The site on this target, the ATP synthase epsilon chain from an unclassified Bacillota bacterium, poses a problem of mixed chemistry. Its strands and loops present valine, isoleucine, leucine and proline beside asparagines and acidic side chains. A binder must cover the nonpolar surface without stranding polar groups that would otherwise bond to water.

Target sequence: MHLQVVTPLGIVIDRDGVDKLNVKSSTGWLEILPGHEDLITPLVPAVFHYTTSMHIYDLVITNGVMNIENKTDSVTIIADATFYKNQIDYKVVTELLENAEKRLKSANNRRSISDIQSEISEQRAKLNLLNYPGKKRI

Starting design, a 74-residue helical minibinder: MLPADYLPWTIPELKKSLKATQKDFKVVNKAYQKEKKKDPDGPKTIALGGEAFYYGKHVLFQQKLIEIKESRAN

The two are predicted to dock like this:
Amino acid sequence: MHLQVVTPLGIVIDRDGVDKLNVKSSTGWLEILPGHEDLITPLVPAVFHYTTSMHIYDLVITNGVMNIENKTDSVTIIADATFYKNQIDYKVVTELLENAEKRLKSANNRRSISDIQSEISEQRAKLNLLNYPGKKRI
Amino acid sequence: MLPADYLPWTIPELKKSLKATQKDFKVVNKAYQKEKKKDPDGPKTIALGGEAFYYGKHVLFQQKLIEIKESRAN
């Protein structure tokens, strides 16, 4: 299965030989295996997992869209941003999360609430990635 | 605006919006590059850079969604 992940800053992942991926859609978690049927779905901020024969990879993918094309056995993700563990600063994440949680308490319209909830989800996904088994706490 | 907000848009709607977004990006990015040479860390340069990034992001999303929708139509 071929995986491509693209952000405004460029191509982040472009790989053949992907055996499995796990991604959070707007409707819940999906596990994608080679030969998956055609699908186009919104993605929400979460830790994204993909596996090759040699390695397991984890990164945060923010808001985006996933397209699965059965004919080519390919997955394309377009996202606002991605974050690997080494790109995440614990102090920055906790400060942003605290700020967003404060703003949520005072928000009074659906659009603002939805935007703030997406910010919170992003920062929580980053914390989840930082706390994944086998990594040191900061 | 999120990438998923474009999903319900038709290919003609995306193409029309892309053309307008590309025009806005060209104008803002030209102003950004000019101001960056004069005052790379100034508040005007920072504001133009943010605006250019905003339009550049939307250009990318619309281009990629057109590609996906055209591929699915075939």

Binder helix 1 lies against the target's Ile40, Pro42 and Val65, while helix 3 runs from the target's Pro8 past Ile78 to Asn67. Each trial edits the binder and is compared with the baseline, the best design so far. All structures and outcomes here are computed, with no experimental check.

Problem 1. What does R72Y, at the end of helix 3, do to the starting design?

Solution. The modelled interface deteriorates. Binder Arg72 packs against the target's Ile40 and hydrogen bonds to its Asn67 and the backbone of Leu39 and Ile68. Tyrosine cannot be placed with confidence, and its rigid ring probably cannot replace a flexible side chain with several hydrogen-bond donors. The edit is dropped.

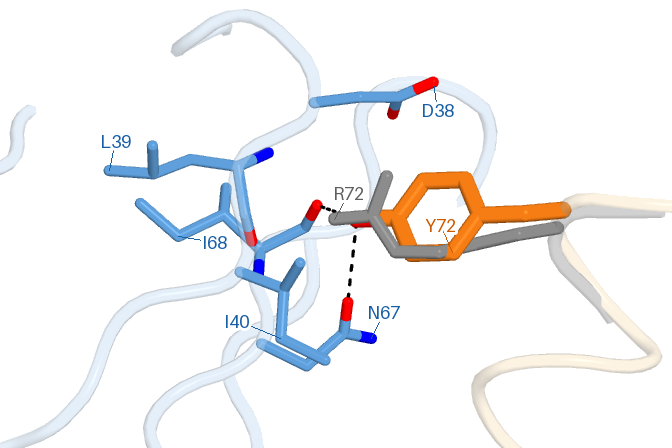
R72Y is shown near the target's Leu39, Ile40, Asn67 and Ile68, with the old side chain gray, the new one orange and target residues blue. These views use one predicted model apiece and draw its polar contacts as dashes; the text counts only contacts that most of the models share.

Problem 2. How does F61Y, which adds a hydroxyl in helix 3, fare?

Solution. It is a predicted gain. The ring stays against the target's Pro8 and Ile78, leaves Ala79, and now hydrogen bonds to Asp80, while binder Lys57 loses its salt bridge to that aspartate. Tyrosine seems to suit a spot where nonpolar surface meets a carboxylate. F61Y enters the baseline.

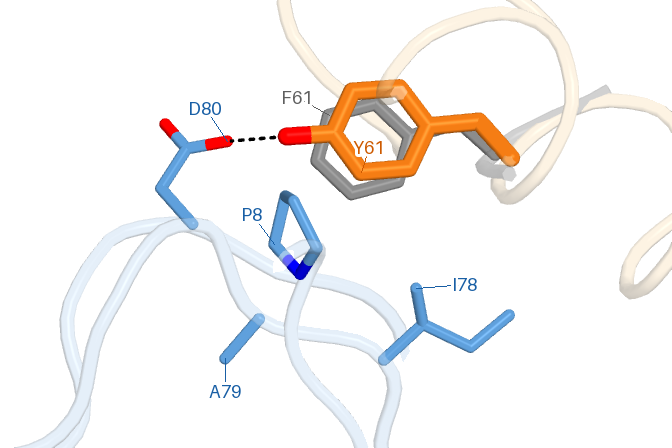
F61Y is shown with the target's Pro8, Ile78, Ala79 and Asp80.

Problem 3. What follows from L2Y in the opening loop, A4V in helix 1 and L65F in helix 3?

Solution. The design is far less likely to bind, by the model. In the baseline, binder Leu2 meets the target's Asn63, Ala4 meets its Pro42, and Leu65 grazes its Ile78. None of the larger replacements has a reliable position. Crowding is plausible, but no single edit can be blamed, and all are discarded.

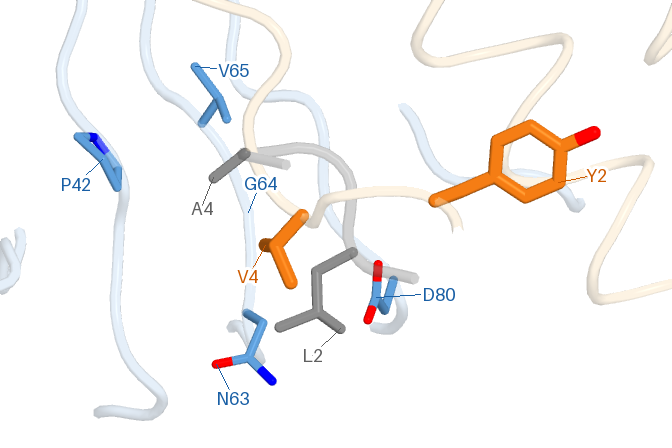
A4V and L2Y are shown near the target's Pro42, Asn63 and Val65.

Problem 4. What is the effect of L60F, in helix 3?

Solution. The modelled interface improves. Leucine covers the target's Thr7 and Pro8, and phenylalanine takes in Val6 too, perhaps because a broad ring fits this stretch more fully. Elsewhere, binder Lys57 regains its salt bridge, binder Ile68 reaches the target's Ile78, and binder Phe53 leaves the target's Pro8. L60F is kept.

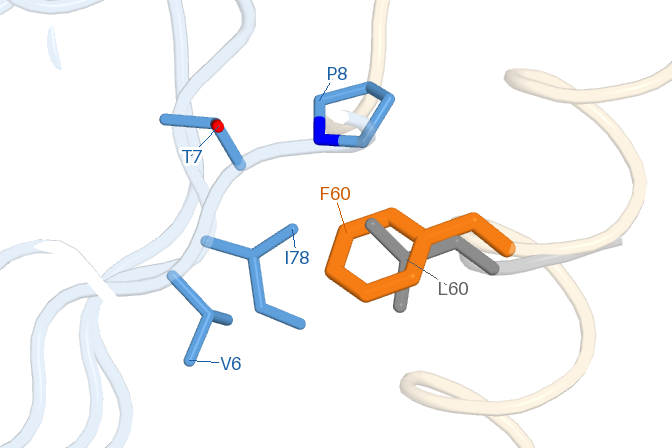
L60F is shown with the target's Val6, Thr7, Pro8 and Ile78.

Problem 5. How do P3V in helix 1 and K64R in helix 3 fare together?

Solution. The pair is superior by the score. Binder Val3 keeps proline's contact with the target's Gly64 and adds Val65. Binder Arg64 lies on the target's Ile78 as lysine did, joined now by binder Leu65, while the Lys57 salt bridge disappears again. Extra nonpolar packing may be responsible, though neither edit is isolated. Both are carried forward.

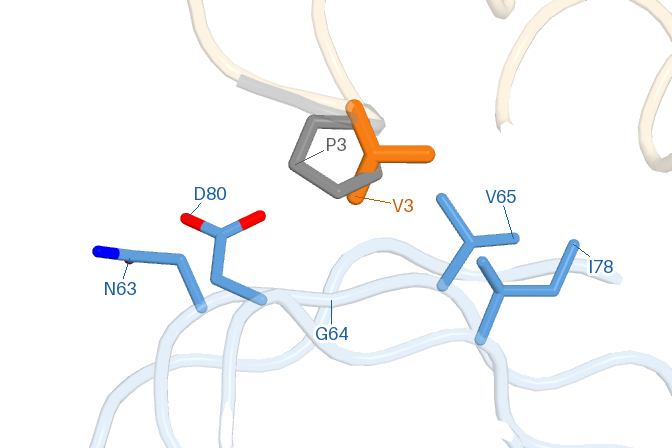
P3V is shown near the target's Asn63, Gly64 and Val65.

Problem 6. What happens with K57E, Y61S and R72E, all in helix 3?

Solution. The predicted loss is large. Binder Lys57, Tyr61 and Arg72 had engaged the target's Pro8, Ile78, Asp80, Ile40 and Asn67, and their replacements have no dependable placement. Removing a ring and bringing negative charge toward the target's Asp38 and Asp80 could each contribute. The baseline stands.

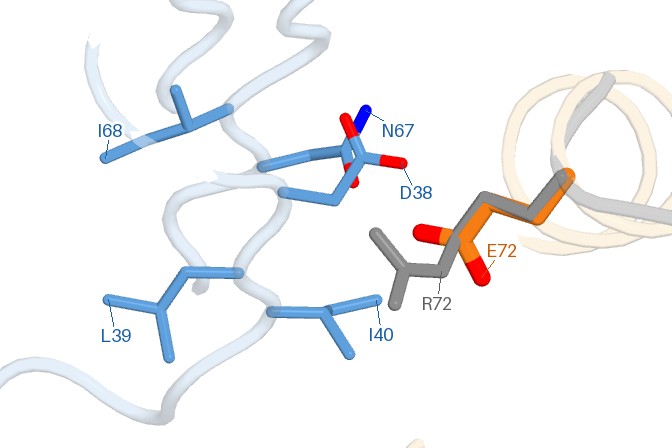
R72E is shown near the target's Asp38, Ile40 and Asn67.

Problem 7. What comes of I68A, in helix 3?

Solution. It is predicted to be harmful. Isoleucine spans the target's Asn67 and Ile78, whereas alanine reaches only Asn67. Binder Tyr61 also loses the target's Ile78, and binder Arg72 its hydrogen bond to Asn67, suggesting that bulk here steadies neighbouring contacts. Isoleucine stays.

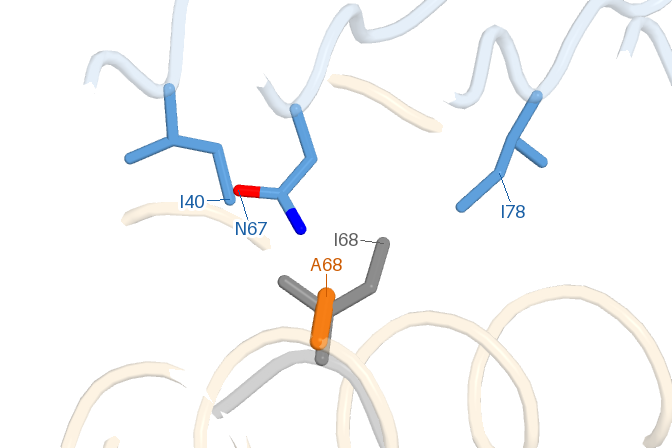
I68A is shown with the target's Ile40, Asn67 and Ile78.

Problem 8. How does the combination of L2E, P12E in helix 2 and F60L compare?

Solution. It is inferior by the score. Binder Glu2 still meets the target's Asn63, and position 12 has no lasting contact either way. Binder Leu60 touches the target's Val6, Thr7 and Pro8 just as phenylalanine does, and binder Phe53 regains Pro8. These contacts do not explain the loss, although trial 4 makes the missing ring a suspect. Nothing is kept.

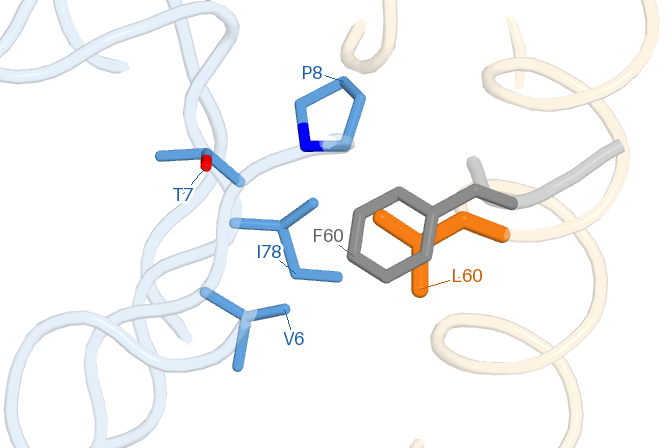
F60L is shown with the target's Val6, Thr7 and Pro8.

Problem 9. What do A4S in helix 1 and D24E in helix 2 do?

Solution. The prediction is essentially unchanged. Binder Ser4 rests on the target's Pro42 as alanine does, and neither acid at binder position 24 makes steady contact. The baseline remains.

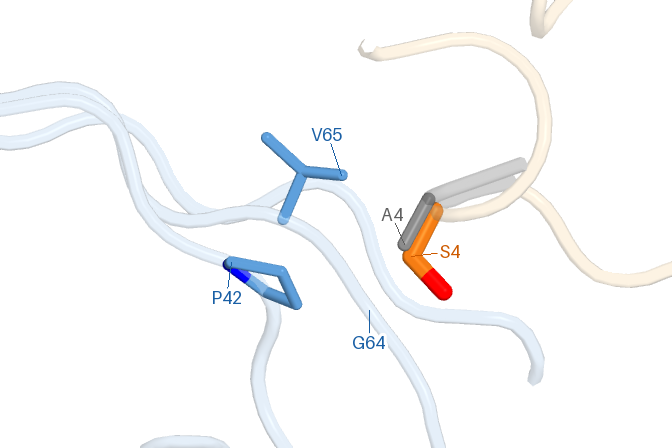
A4S is shown with the target's Pro42, Gly64 and Val65.

Problem 10. And what does A4S do alone?

Solution. It is predicted to be harmless, with no gain. Serine keeps the contact with the target's Pro42, probably because it is nearly as small as alanine. Binder Leu65 slips off the target's Ile78 at no evident cost. The edit is not adopted here.

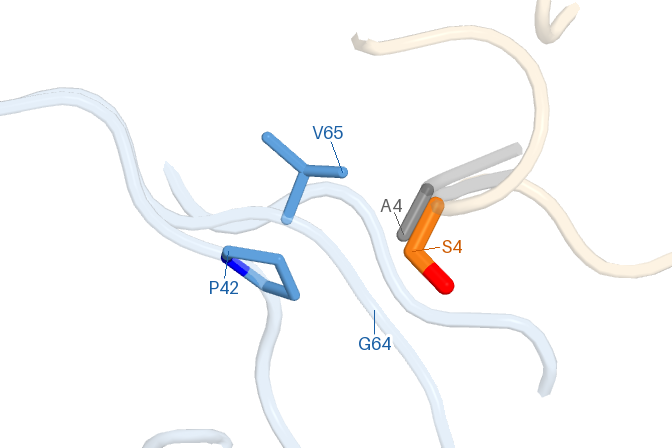
A4S is shown beside the target's Pro42, Gly64 and Val65.

Problem 11. What is the effect of F60Q?

Solution. The modelled interface deteriorates sharply. The binder shifts, and its Gln60 only brushes the target's Glu69, away from the Val6, Thr7 and Pro8 that the ring covered. Binder Phe53 also leaves the target's Leu9. A polar amide appears a poor cover for this largely nonpolar patch, and phenylalanine stays.

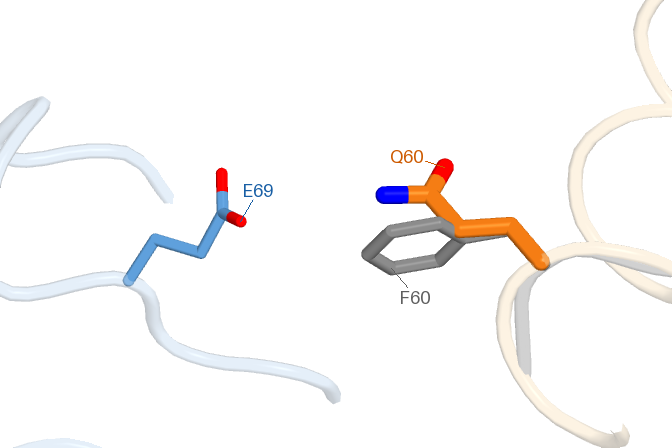
F60Q is shown near the target's Glu69, with the old binder laid onto the new pose.

Problem 12. What does the charge reversal E67K, in helix 3, do?

Solution. The score hardly moves. Neither side chain keeps contact with the target, which probably explains the indifference to charge. Binder Leu65 again lets go of the target's Ile78. The edit is left out.

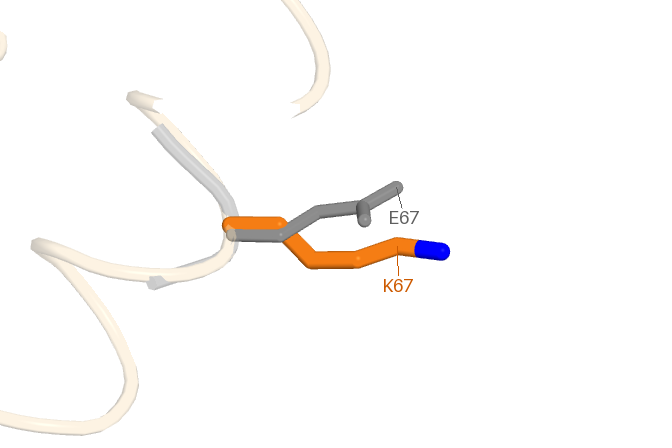
E67K is shown, with no target residue close enough to be drawn.

Problem 13. How does L2K, in the opening loop, fare?

Solution. The design is about as likely to bind as the baseline, by the model. Lysine lies against the target's Asn63 as leucine does, presumably through its hydrocarbon stem, and binder Leu65 loses the target's Ile78. Leucine is retained.

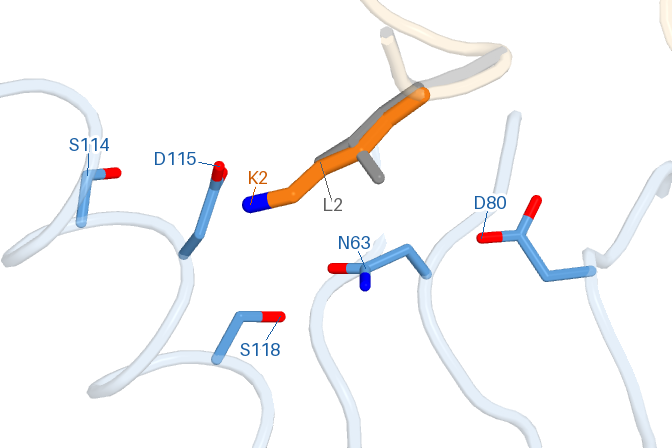
L2K is shown near the target's Asn63, Asp80 and Asp115.

Problem 14. What follows from K57V, in helix 3?

Solution. A predicted loss follows. Both residues pack against the target's Pro8, so the contacts leave this unexplained. Valine is less suited to a helix and cannot form the salt bridge to the target's Asp80 seen in some earlier designs, and either could matter. Lysine stays.

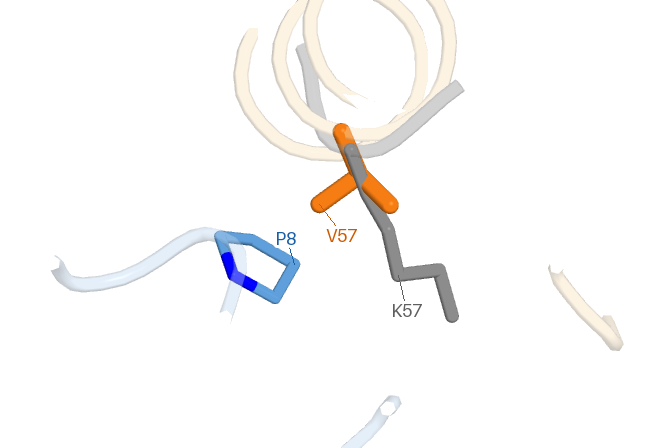
K57V is shown with the target's Pro8.

Problem 15. What happens when A4S and D24E are combined with K69F, in helix 3?

Solution. The set is predicted to be helpful. Binder Ser4 stays on the target's Pro42, and Glu24 makes no steady contact. Binder Lys69 had no regular partner, but Phe69 packs against the target's Ile40. Since the other two edits were neutral together in trial 9, the gain probably comes from this new nonpolar contact. All three enter the baseline.

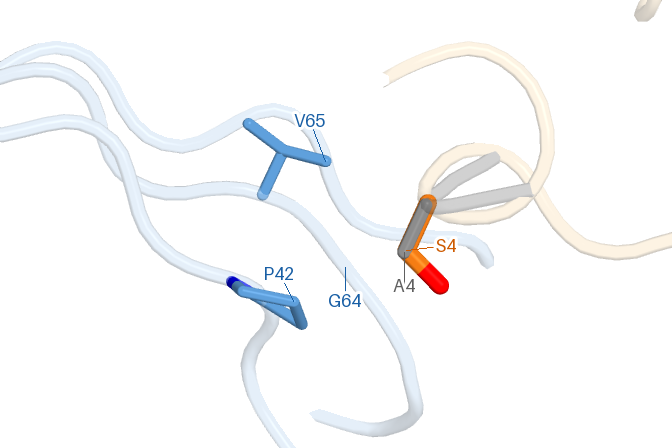
A4S is shown near the target's Pro42, Gly64 and Val65.

Problem 16. What comes of F60I?

Solution. The design is far inferior by the score. Isoleucine loses the ring's hold on the target's Val6, Thr7 and Pro8 and finds no stable alternative. Leucine could reach these residues, so shape seems to matter as well as hydrophobicity, with isoleucine's branch near the backbone fitting poorly. The edit is dropped.

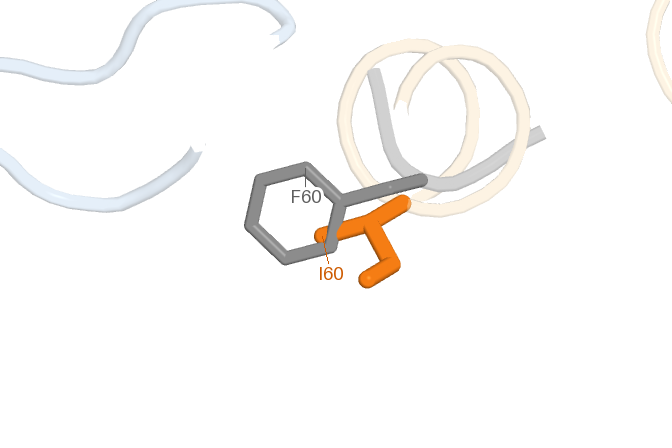
F60I is shown with the old binder laid onto the new pose and no target residue close enough to be drawn.

Problem 17. How does R64L, in helix 3, compare?

Solution. The modelled interface holds level. Leucine packs on the target's Ile78 as arginine does, suggesting that the carbon chain matters more here than the charge. Arginine is retained.

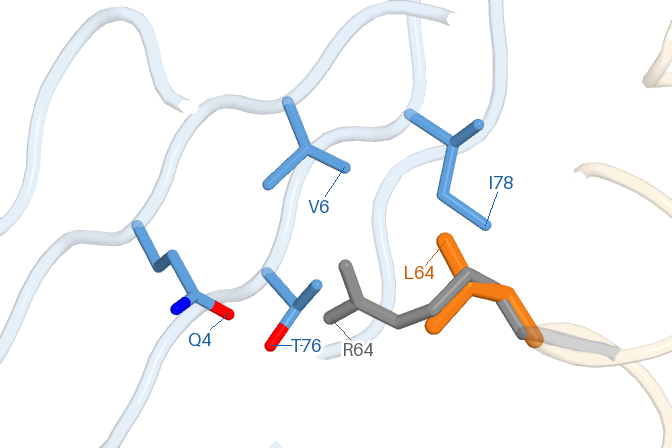
R64L is shown with the target's Gln4, Val6, Thr76 and Ile78.

Problem 18. What do K57Q and Y61D do together?

Solution. Predicted binding becomes much less likely. Binder Gln57 keeps lysine's contact with the target's Pro8. Binder Asp61 gives up tyrosine's packing on the target's Pro8 and Ile78, and puts a negative charge beside Asp80 in place of a hydrogen bond. Repulsion and lost packing are likely causes, though K57Q may contribute. Both are discarded.

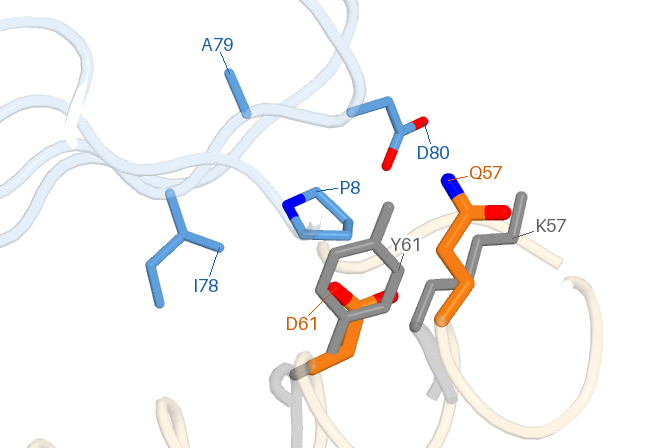
Y61D and K57Q are shown with the target's Pro8, Ile78, Ala79 and Asp80.

The best design is that of trial 15, carrying P3V, A4S, D24E, L60F, F61Y, K64R and K69F. It is far superior to the start by the score, and its interface is predicted with confidence.

Final sequence: MLVSDYLPWTIPELKKSLKATQKEFKVVNKAYQKEKKKDPDGPKTIALGGEAFYYGKHVFYQQRLIEIFESRAN

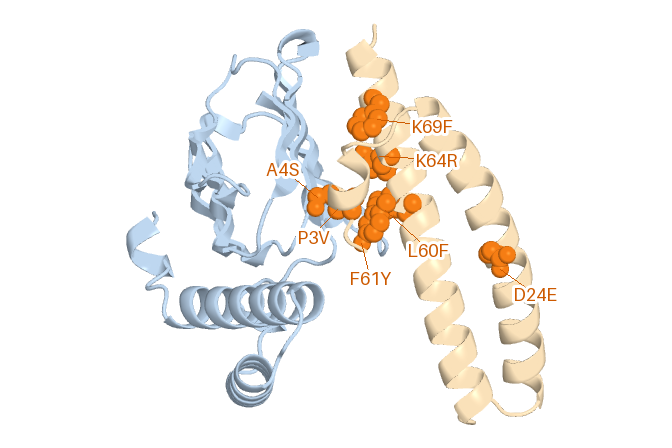
The final complex is shown with the target pale blue, the binder pale orange and the side chains that differ from the start as orange spheres.

The predictions favor a binder whose helix 3 carries the interface with well-fitted rings: Phe60 over the target's Val6, Thr7 and Pro8, Tyr61 packed on Pro8 and Ile78 while hydrogen bonding to Asp80, and Phe69 against Ile40. They also favor lysine at binder position 57, isoleucine's bulk at 68, and arginine at 72 to reach the target's Asn67. In helix 1, Val3, Leu7 and a small residue at 4 cover the target's Ile40, Pro42 and Val65. Binder position 64 accepts arginine or leucine, and positions 2 and 67 tolerate lysine.

The predictions disfavor glutamine or isoleucine at binder position 60, valine at 57, alanine at 68 and tyrosine at 72. On the less certain evidence of combined edits, they also argue against acids near the target's Asp38 and Asp80, and against enlarging binder positions 2, 4 and 65 at once.